# Helix by helix: redesigning a minibinder for a heparin-sulfate lyase domain

The target is a bacterial heparin-sulfate lyase N-terminal domain-containing protein.

Target sequence: MGIIFFQLTEIKFESENTMNLQKIENYQLKFYQQDWLSGYLEKHSKLLEPLFERTYFLLKDQIIYNDAMDMEACSIPYSLKEYTWNRYPGDDPEWLFMLSRQSFLLDLSQAYALTKEKCYLQKWRSLLLDFIQEEGEPNSTNRNVWRPLDVGIRVMNWLKSLTYISIADYKQLGIDKVLRNALLVHLEYLERSYIDKYRLSNWGVLVTGGMAAMDLFLPELVNRVN

Starting binder, 88 residues: SDEEENREMAEFLNRVMDRLRELFPDNEEMREILDSFPFEEGMDFSEDQAELSFRLFEFFRENRDELNEALRTDAGIEFAFEFLWLFR

Predicted starting complex, target first:
Amino acid sequence: MGIIFFQLTEIKFESENTMNLQKIENYQLKFYQQDWLSGYLEKHSKLLEPLFERTYFLLKDQIIYNDAMDMEACSIPYSLKEYTWNRYPGDDPEWLFMLSRQSFLLDLSQAYALTKEKCYLQKWRSLLLDFIQEEGEPNSTNRNVWRPLDVGIRVMNWLKSLTYISIADYKQLGIDKVLRNALLVHLEYLERSYIDKYRLSNWGVLVTGGMAAMDLFLPELVNRVN
Amino acid sequence: SDEEENREMAEFLNRVMDRLRELFPDNEEMREILDSFPFEEGMDFSEDQAELSFRLFEFFRENRDELNEALRTDAGIEFAFEFLWLFR
């Protein structure tokens, strides 16, 4: 139903795009996702506890950073209702930059894949749609949400999170048109934001990486911007 | 940990490049791209990774029909998945 609906509204949106997403899901369930889950549990059982701690707070609309990447771990929960998508605690804009990369959507989709508990999928849907509604278009007031580096990472996290959601579940969410439009907004933004000085930096890697990922998964979007 | 991350990245980049050789075995432009980037463990190749990313992006945009055909195969789908996880 959701895929059929989008096919009615897209010019060259063929069953091939739908088939590609379904092939990725089948491949993951057969080979990679089973191997990932089995390997994840065997090798890194300690990574599961932080994942489920993060998603426990996410189910309450709260963010924690308990698995360091470029930040010190912080288990103090921050409410998305208070800070929303374009605010940060204290004088720490790095908190907002990390939020804007939206690794929490990947967390929710992984928790869903591991447990099959629908609450994770529903929270994934609600947070995604809330962000798109509130900050889904770049403007003069949300520059900190739309740093090109973070936008590239965000797109890839959106696409990664989709690989943990079956096509059947995705159709029932009824979000395909909204998400494809948001991805188009992100693609157009990345294309106009890319400049030559990024070419030899991690900003260049992540901006072009995000655009290339969309080229691989959603080829119909590419035809709309060039 | 930095050394382990460097080794894992080098192995992953080379696996991605091997997939591309399989997908575009007769494409001379792809072969020239891939031959330009020997990713060896222990080296700092951050600029080379950025250049590879840009050249792959250009190749995909310039070779849409060949890319779409490759992505209809199981090998092409596997490559798309591996590429997506390149950026952790």
């Amino acid at each position: 139903m959701g895929i059929i609906f989008f096919q009615l509204t897209e010019i060259k949106f063929e069953s091939e795009n739908t088939m590609n997403l379904q092939k990725i899901e089948n491949y993951q369930l057969k080979f990679y996702q089973q191997d990932w889950l089995s390997g994840y549990l065997e090798k890194h059982s300690k990574l599961l506890e932080p994942l489920f701690e993060r998603t426990y707070f996410l189910l309450k609309d709260q963010i924690i950073y308990n698995d360091a990447m470029d930040m010190e771990a912080c288990s103090i929960p921050y409410s998305l209702k208070e800070y929303t998508w374009n605010r940060y605690p204290g004088d720490d804009p790095e908190w907002l930059f990390m939020l804007s990369r939206q690794s929490f959507l990947l967390d929710l989709s992984q928790a869903y894949a591991l447990t099959k508990e629908k609450c994770y999928l529903q929270k994934w849907r609600s947070l995604l749609l809330d962000f798109i509604q509130e900050e889904g278009e770049p403007n003069s007031t949300n520059r900190n949400v739309w740093r090109p580096l973070d936008v590239g990472i965000r797109v890839m996290n959106w696409l990664k999170s989709l690989t943990y959601i079956s096509i059947a579940d995705y159709k029932q969410l009824g979000i395909d048109k909204v998400l494809r439009n948001a991805l188009l907004v992100h693609l157009e933004y990345l294309e106009r934001s890319y400049i030559d000085k990024y070419r030899l930096s991690n900003w260049g890697v992540l901006v072009t990486g995000g655009m290339a990922a969309m080229d691989l998964f959603l080829p119909e979007l590419v035809n709309r911007v060039n | 940990s930095d050394e382990e991350e460097n080794r894992e990245m080098a192995e992953f980049l080379n696996r991605v490049m091997d997939r591309l050789r399989e997908l575009f075995p007769d494409n001379e432009e792809m072969r020239e791209i891939l031959d330009s980037f020997p990713f060896e463990e222990g080296m700092d190749f951050s600029e080379d990774q950025a250049e590879l990313s840009f050249r792959l992006f250009e190749f995909f945009r310039e070779n849409r029909d060949e890319l779409n055909e490759a992505l209809r195969t199981d090998a092409g789908i596997e490559f798309a998945f591996e590429f997506l996880w390149l950026f952790r």

All the structures and outcomes described here are computed predictions from a structural model: they are likely, but no experiment has verified them.

## R61F/L71F/E78I/F79W

Problem: If we introduced R61F/L71F/E78I/F79W, should we expect the binder to improve?

Solution: No, expect a steep decline. The model no longer places the variant confidently on the target. Before, binder R61 on helix 3 formed salt bridges with target E191 and D215, while L71 and F79 packed on L216 and E78 on Y27. Phenylalanine cannot replace R61's charge, which may matter here, but four mutations changed together and none can be singled out. The starting design remains the best design so far.

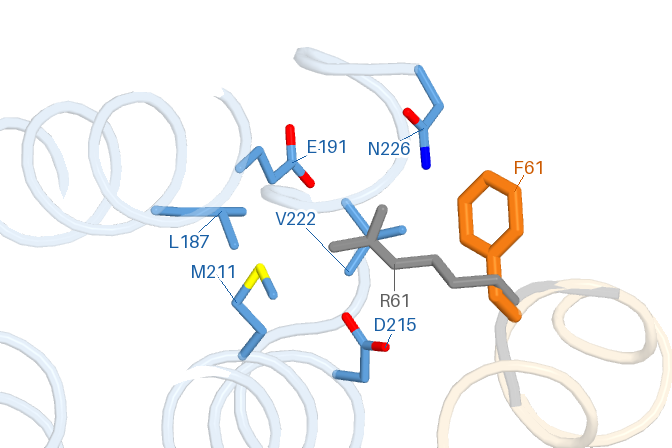
R61F with the old side chain in gray, the new one in orange, and target residues including E191 and D215 in blue, the variant laid onto the earlier pose. The close-ups each come from a single predicted structure, whose polar contacts are dashed; only those that persist from model to model count as bonds in the text.

## W85P

Problem: Does W85P, near the end of helix 5, weaken binding?

Solution: Yes, the model predicts a large loss. W85 packed on target L106, K160 and Y164; P85 holds no steady contact. Nearby, F87 also loses its backbone H-bond to K160. Proline is small and fits poorly within a helix, so the likely cost is both the aromatic surface and the local backbone shape. W85 stays.

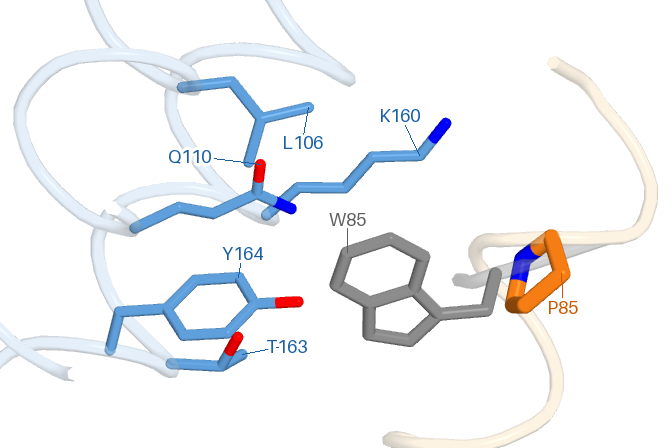
W85P beside target residues L106, K160 and Y164.

## S53T

Problem: Determine whether the S53T variant retains, exceeds, or falls short of the binding of the best design so far.

Solution: It exceeds it, by prediction. On helix 3, S53 made an H-bond to target T208. T53 instead packs on V205 and T208, and neighbors A50, E51 and F57 each pick up a contact. The extra methyl group probably suits this partly greasy patch better than serine did. T53 is carried forward in the new best design so far.

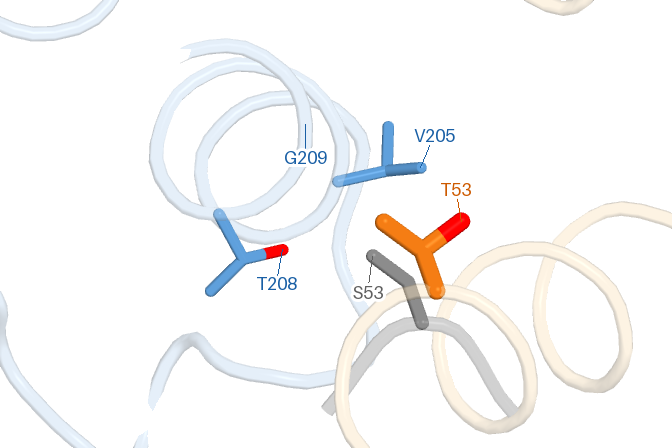
S53T beside target residues V205, T208 and G209.

## F54R

Problem: quick q: does F54R make the binder bind the target better?

Solution: No, it is predicted to bind worse. F54, on helix 3, packed on target Y194 and R199. R54 still touches R199 but loses Y194, and it sets one positive charge close to another. That repulsion, plus the lost aromatic packing, plausibly explains the drop. F54 stays.

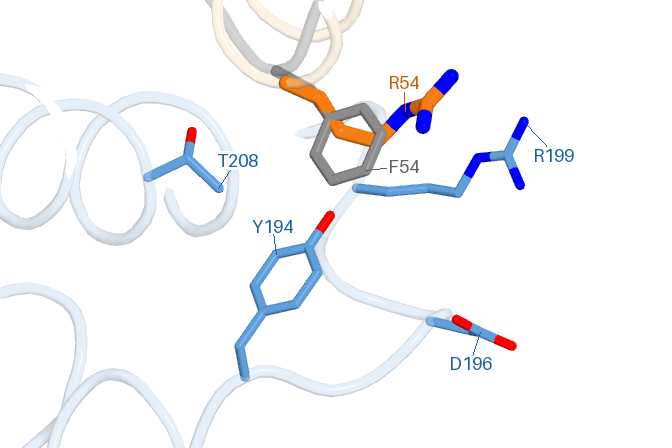
F54R beside target residues Y194, R199 and T208.

## R64Y/F87H

Problem: Would R64Y/F87H be a step backward for this binder?

Solution: Yes, predicted binding worsens greatly, and the model loses confidence in where the binder sits. R64, on helix 4, had a salt bridge with target D215 and a side-chain H-bond to that residue's backbone. F87, in the end loop, packed on M156, V205, L206 and G209. Tyrosine lacks R64's charge and histidine is more polar than phenylalanine, so either swap could hurt; the pair doesn't say which does. Neither is kept.

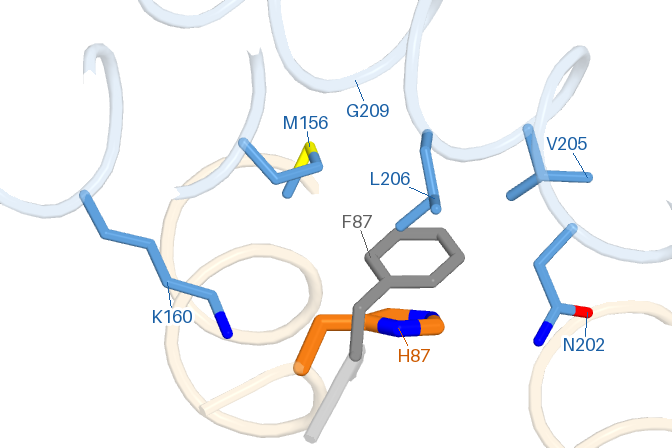
F87H beside target residues M156, K160, V205 and L206.

## N68Y

Problem: Estimate whether N68Y, on helix 4, improves, impairs, or maintains binding.

Solution: It likely maintains it. N68 packed on target E16. Y68 turns to P219 and N223, with side-chain H-bonds to N223 and to the backbone of P219. Meanwhile, R64 gives up its salt bridge with D215 and gains an H-bond to the backbone of V222. The new contacts may simply offset the lost charge pair. The best design so far keeps N68.

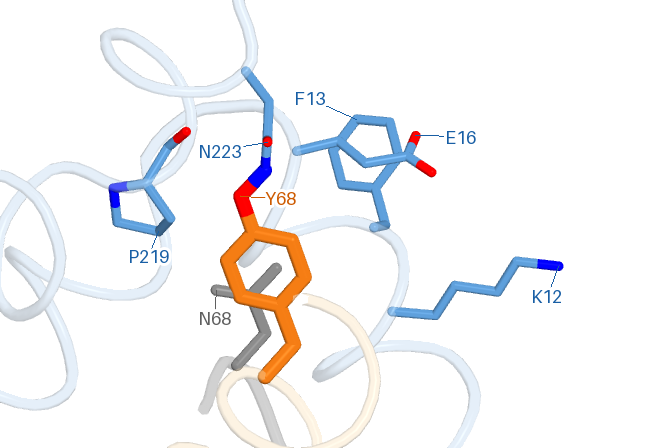
N68Y beside target residues E16, P219 and N223.

## Q49F/W85F

Problem: If we introduced Q49F/W85F, should we expect the binder to improve?

Solution: Yes, improvement is expected. On helix 3, Q49 only grazed target V205, whereas F49 packs on it. On helix 5, F85 keeps the contacts with K160 and Y164 and trades L106 for W36. A greasy ring beside V205 is a sensible gain, and F85 remains aromatic, but the two changes were not separated. Both are carried forward in the new best design so far.

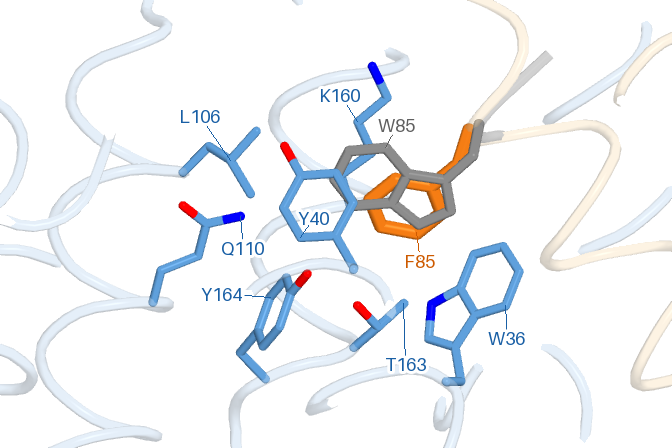
W85F beside target residues W36, L106, K160 and Y164.

## F49Q/T53S/F57R/I77F

Problem: Does F49Q/T53S/F57R/I77F, which returns positions 49 and 53 to their starting residues, weaken binding?

Solution: Yes, by a wide margin in the model. R57 gains salt bridges with target E191 and D215, but neighboring R61 loses its own to the same two residues. S53 regains an H-bond to T208, and F77 reaches M19, K23 and I24. One reading is that R57 competes with R61 for the same acids, adding little net attraction. With four mutations, that remains a guess. None is kept.

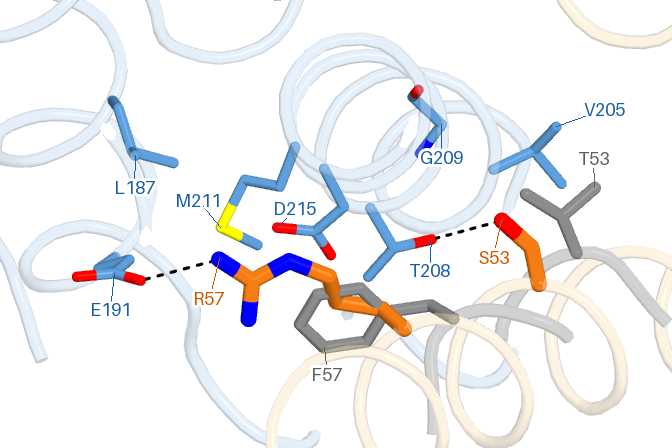
F57R and T53S beside target residues E191, T208, M211 and D215.

## E8M/R61N/L71Y/I77V

Problem: Determine whether the E8M/R61N/L71Y/I77V variant retains, exceeds, or falls short of the binding of the best design so far.

Solution: It falls far short, by prediction. R61 had salt bridges with target E191 and D215; N61 merely brushes D215. The other sites look less dramatic: Y71 still packs on L216, V77 touches K23, I24 and Y27, and residue 8 had little contact to lose. Asparagine's missing charge is the most visible deficit, though the mutations were not tested apart. All four are dropped.

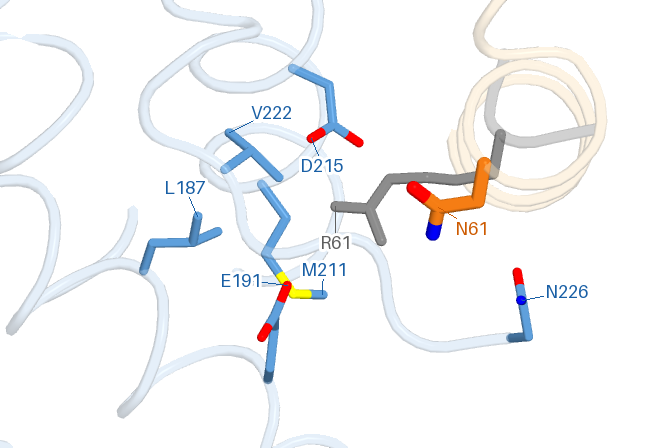
R61N beside target residues E191, D215, V222 and N226.

## F12A/P38T/F57Y/N68D

Problem: quick q: does F12A/P38T/F57Y/N68D make the binder bind the target better?

Solution: Yes, predicted binding goes up. The contacts don't clearly explain why. Positions 12 and 38 have no steady target contact before or after, and residue 68 only grazes P219 either way. On helix 3, F57 packed on M211 and A212, while Y57 packs on T208 and M211. Tyrosine's mix of ring and hydroxyl may suit that spot, but the credit can't be assigned. All four are carried forward in the new best design so far.

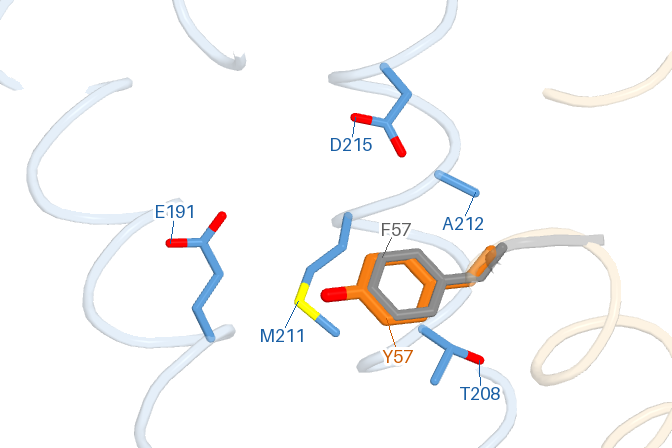
F57Y beside target residues T208, M211 and A212.

## F54R, on the updated design

Problem: Would F54R be a step backward for this binder, now that its surroundings have changed?

Solution: Yes, binding is again predicted to worsen. R54 loses target Y194 and sits near the like-charged R199. Nearby, E51 loses its salt bridge with R199 and A50 its packing on L200. The same explanation fits as before: this positively charged spot probably disfavors another positive charge. F54 stays.

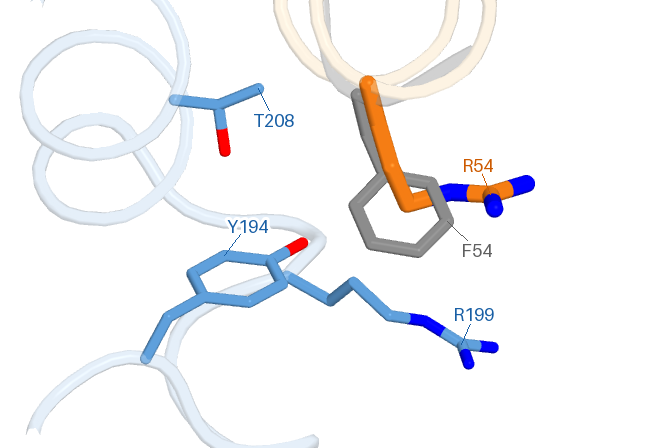
F54R in the updated design, beside target residues Y194, R199 and T208.

## F60W/F85M

Problem: Estimate whether F60W/F85M improves, impairs, or maintains binding.

Solution: It likely impairs it. W60, on helix 3, keeps target A212 and L216 but loses D215. M85, on helix 5, keeps K160 and loses Y164. Methionine is greasy but not aromatic, so it may be a weaker partner for Y164; the bulkier tryptophan could equally be at fault. Both phenylalanines stay.

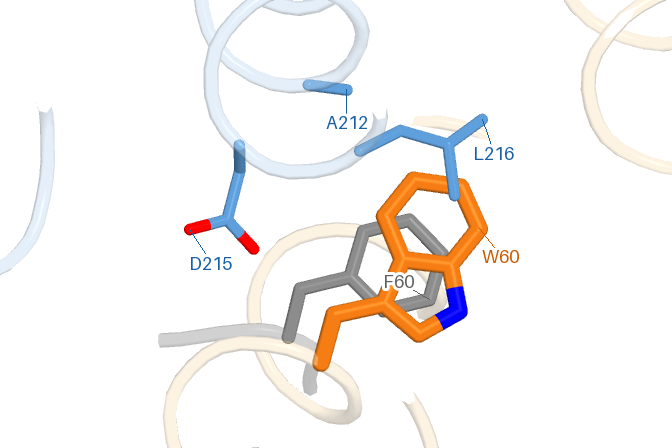
F60W beside target residues A212, D215 and L216.

## S46T

Problem: If we introduced S46T, on helix 3, should we expect the binder to improve?

Solution: No, expect no meaningful change. S46 has no steady target contact, whereas T46 packs on S201 and N202. Elsewhere, A50 loses V205 and F85 loses Y164. The small gain at position 46 probably cancels against those losses. S46 stays.

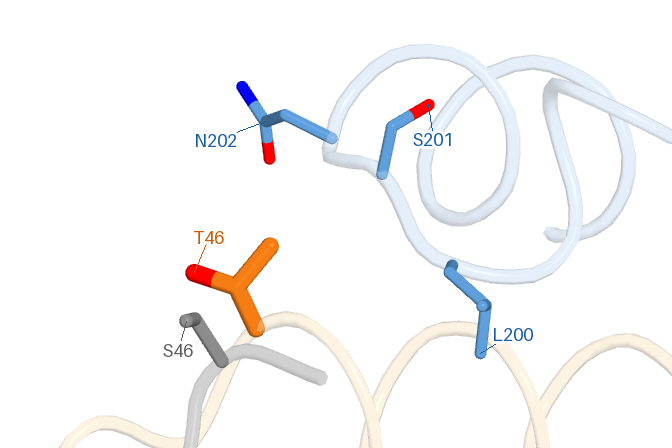
S46T beside target residues L200, S201 and N202.

## L52F

Problem: Does L52F weaken binding?

Solution: No, predicted binding looks unaffected. Residue 52 is on helix 3 but has no steady target contact as either leucine or phenylalanine. The only other shift is E51 packing on target R199. A larger side chain that doesn't reach the target has little to offer the interface directly. L52 stays.

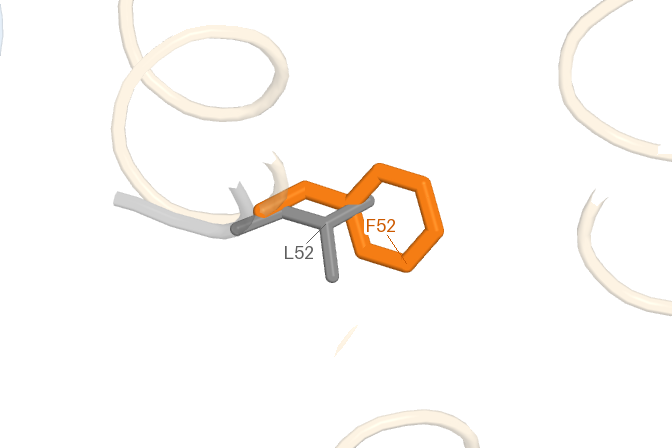
L52F, with no target residue close enough to be drawn.

## F60I/L84E

Problem: Determine whether the F60I/L84E variant retains, exceeds, or falls short of the binding of the best design so far.

Solution: It falls far short, by prediction, with no confident placement on the target. F60 packed on A212, D215 and L216; L84, on helix 5, packed on M156, L159, K160 and F217. Putting a charged glutamate among mostly greasy residues may well be costly, but I60 changed too, so the blame can't be settled. Neither is kept.

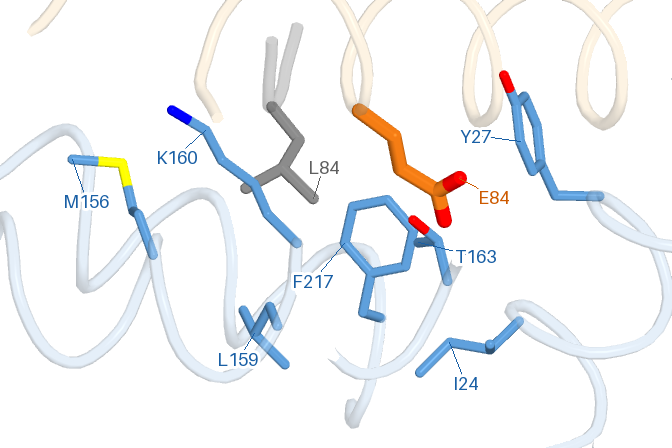
L84E beside target residues M156, L159, K160 and F217, the variant laid onto the earlier pose.

## F54A/D68K

Problem: quick q: does F54A/D68K make the binder bind the target better?

Solution: No, binding is predicted to stay about the same. A54 loses target Y194 but still packs on R199, and K68 packs on E16. E58 gains a salt bridge with R199, though it also nears the like-charged D196. These gains may make up for the lost ring, but the pair doesn't show what either mutation does alone. F54 and D68 stay.

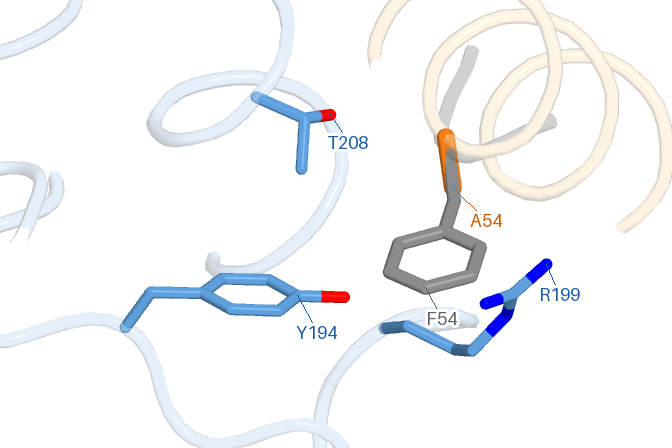
F54A beside target residues Y194, R199 and T208.

## F49R/Y57R

Problem: Would F49R/Y57R, both on helix 3, be a step backward for this binder?

Solution: Yes, predicted binding worsens. R49 still packs on target V205. R57 gains a salt bridge with E191 and packs on M211 and A212, but T208 is lost, as is A50's contact with V205. Charge at position 49 has no evident partner, which may outweigh the new salt bridge. Neither is kept.

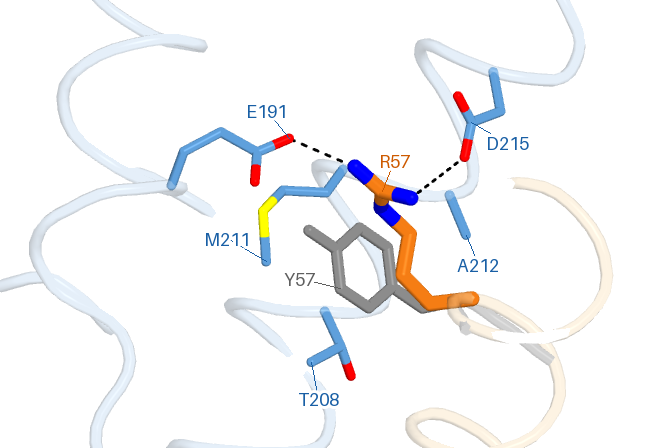
Y57R beside target residues E191, T208, M211 and A212.

## The final design

The overall best is the F12A/P38T/F57Y/N68D variant, which also carries S53T, Q49F and W85F. It is predicted to bind far better than the starting design.

Final sequence: SDEEENREMAEALNRVMDRLRELFPDNEEMREILDSFTFEEGMDFSEDFAELTFRLYEFFRENRDELDEALRTDAGIEFAFEFLFLFR

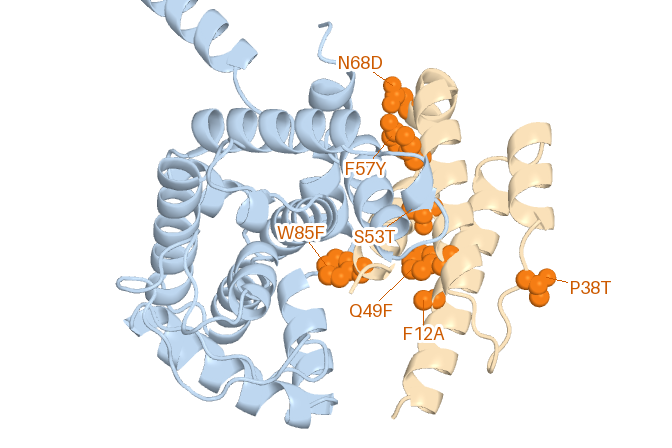
The whole final complex, with the target in pale blue, the binder in pale orange, and the side chains that differ from the start as orange spheres.

## What this target wants from a binder

The predictions favor a largely greasy face built from helices 3 and 5, pinned by a few charges. On helix 3, threonine at 53 has the clearest support, since it was tested alone. Phenylalanine at 49 and tyrosine at 57 arrived in winning groups, while arginine at 57 appeared only in losing ones. Phenylalanine at 60 also looks worth keeping, though it was never tested alone.

R61 faces target E191 and D215, and both variants that removed its charge fell sharply, though always alongside other mutations. Position 54 should avoid arginine beside target R199; alanine may be tolerated.

On helix 5, leucine at 84 seems to suit the greasy surface around M156, L159 and F217, and an aromatic at 85 suits K160 and Y164. Proline at 85 is the clearest thing to avoid. F87 in the end loop looks worth preserving, with less certainty. Positions 46, 52 and 68 appear forgiving, so effort is better spent elsewhere.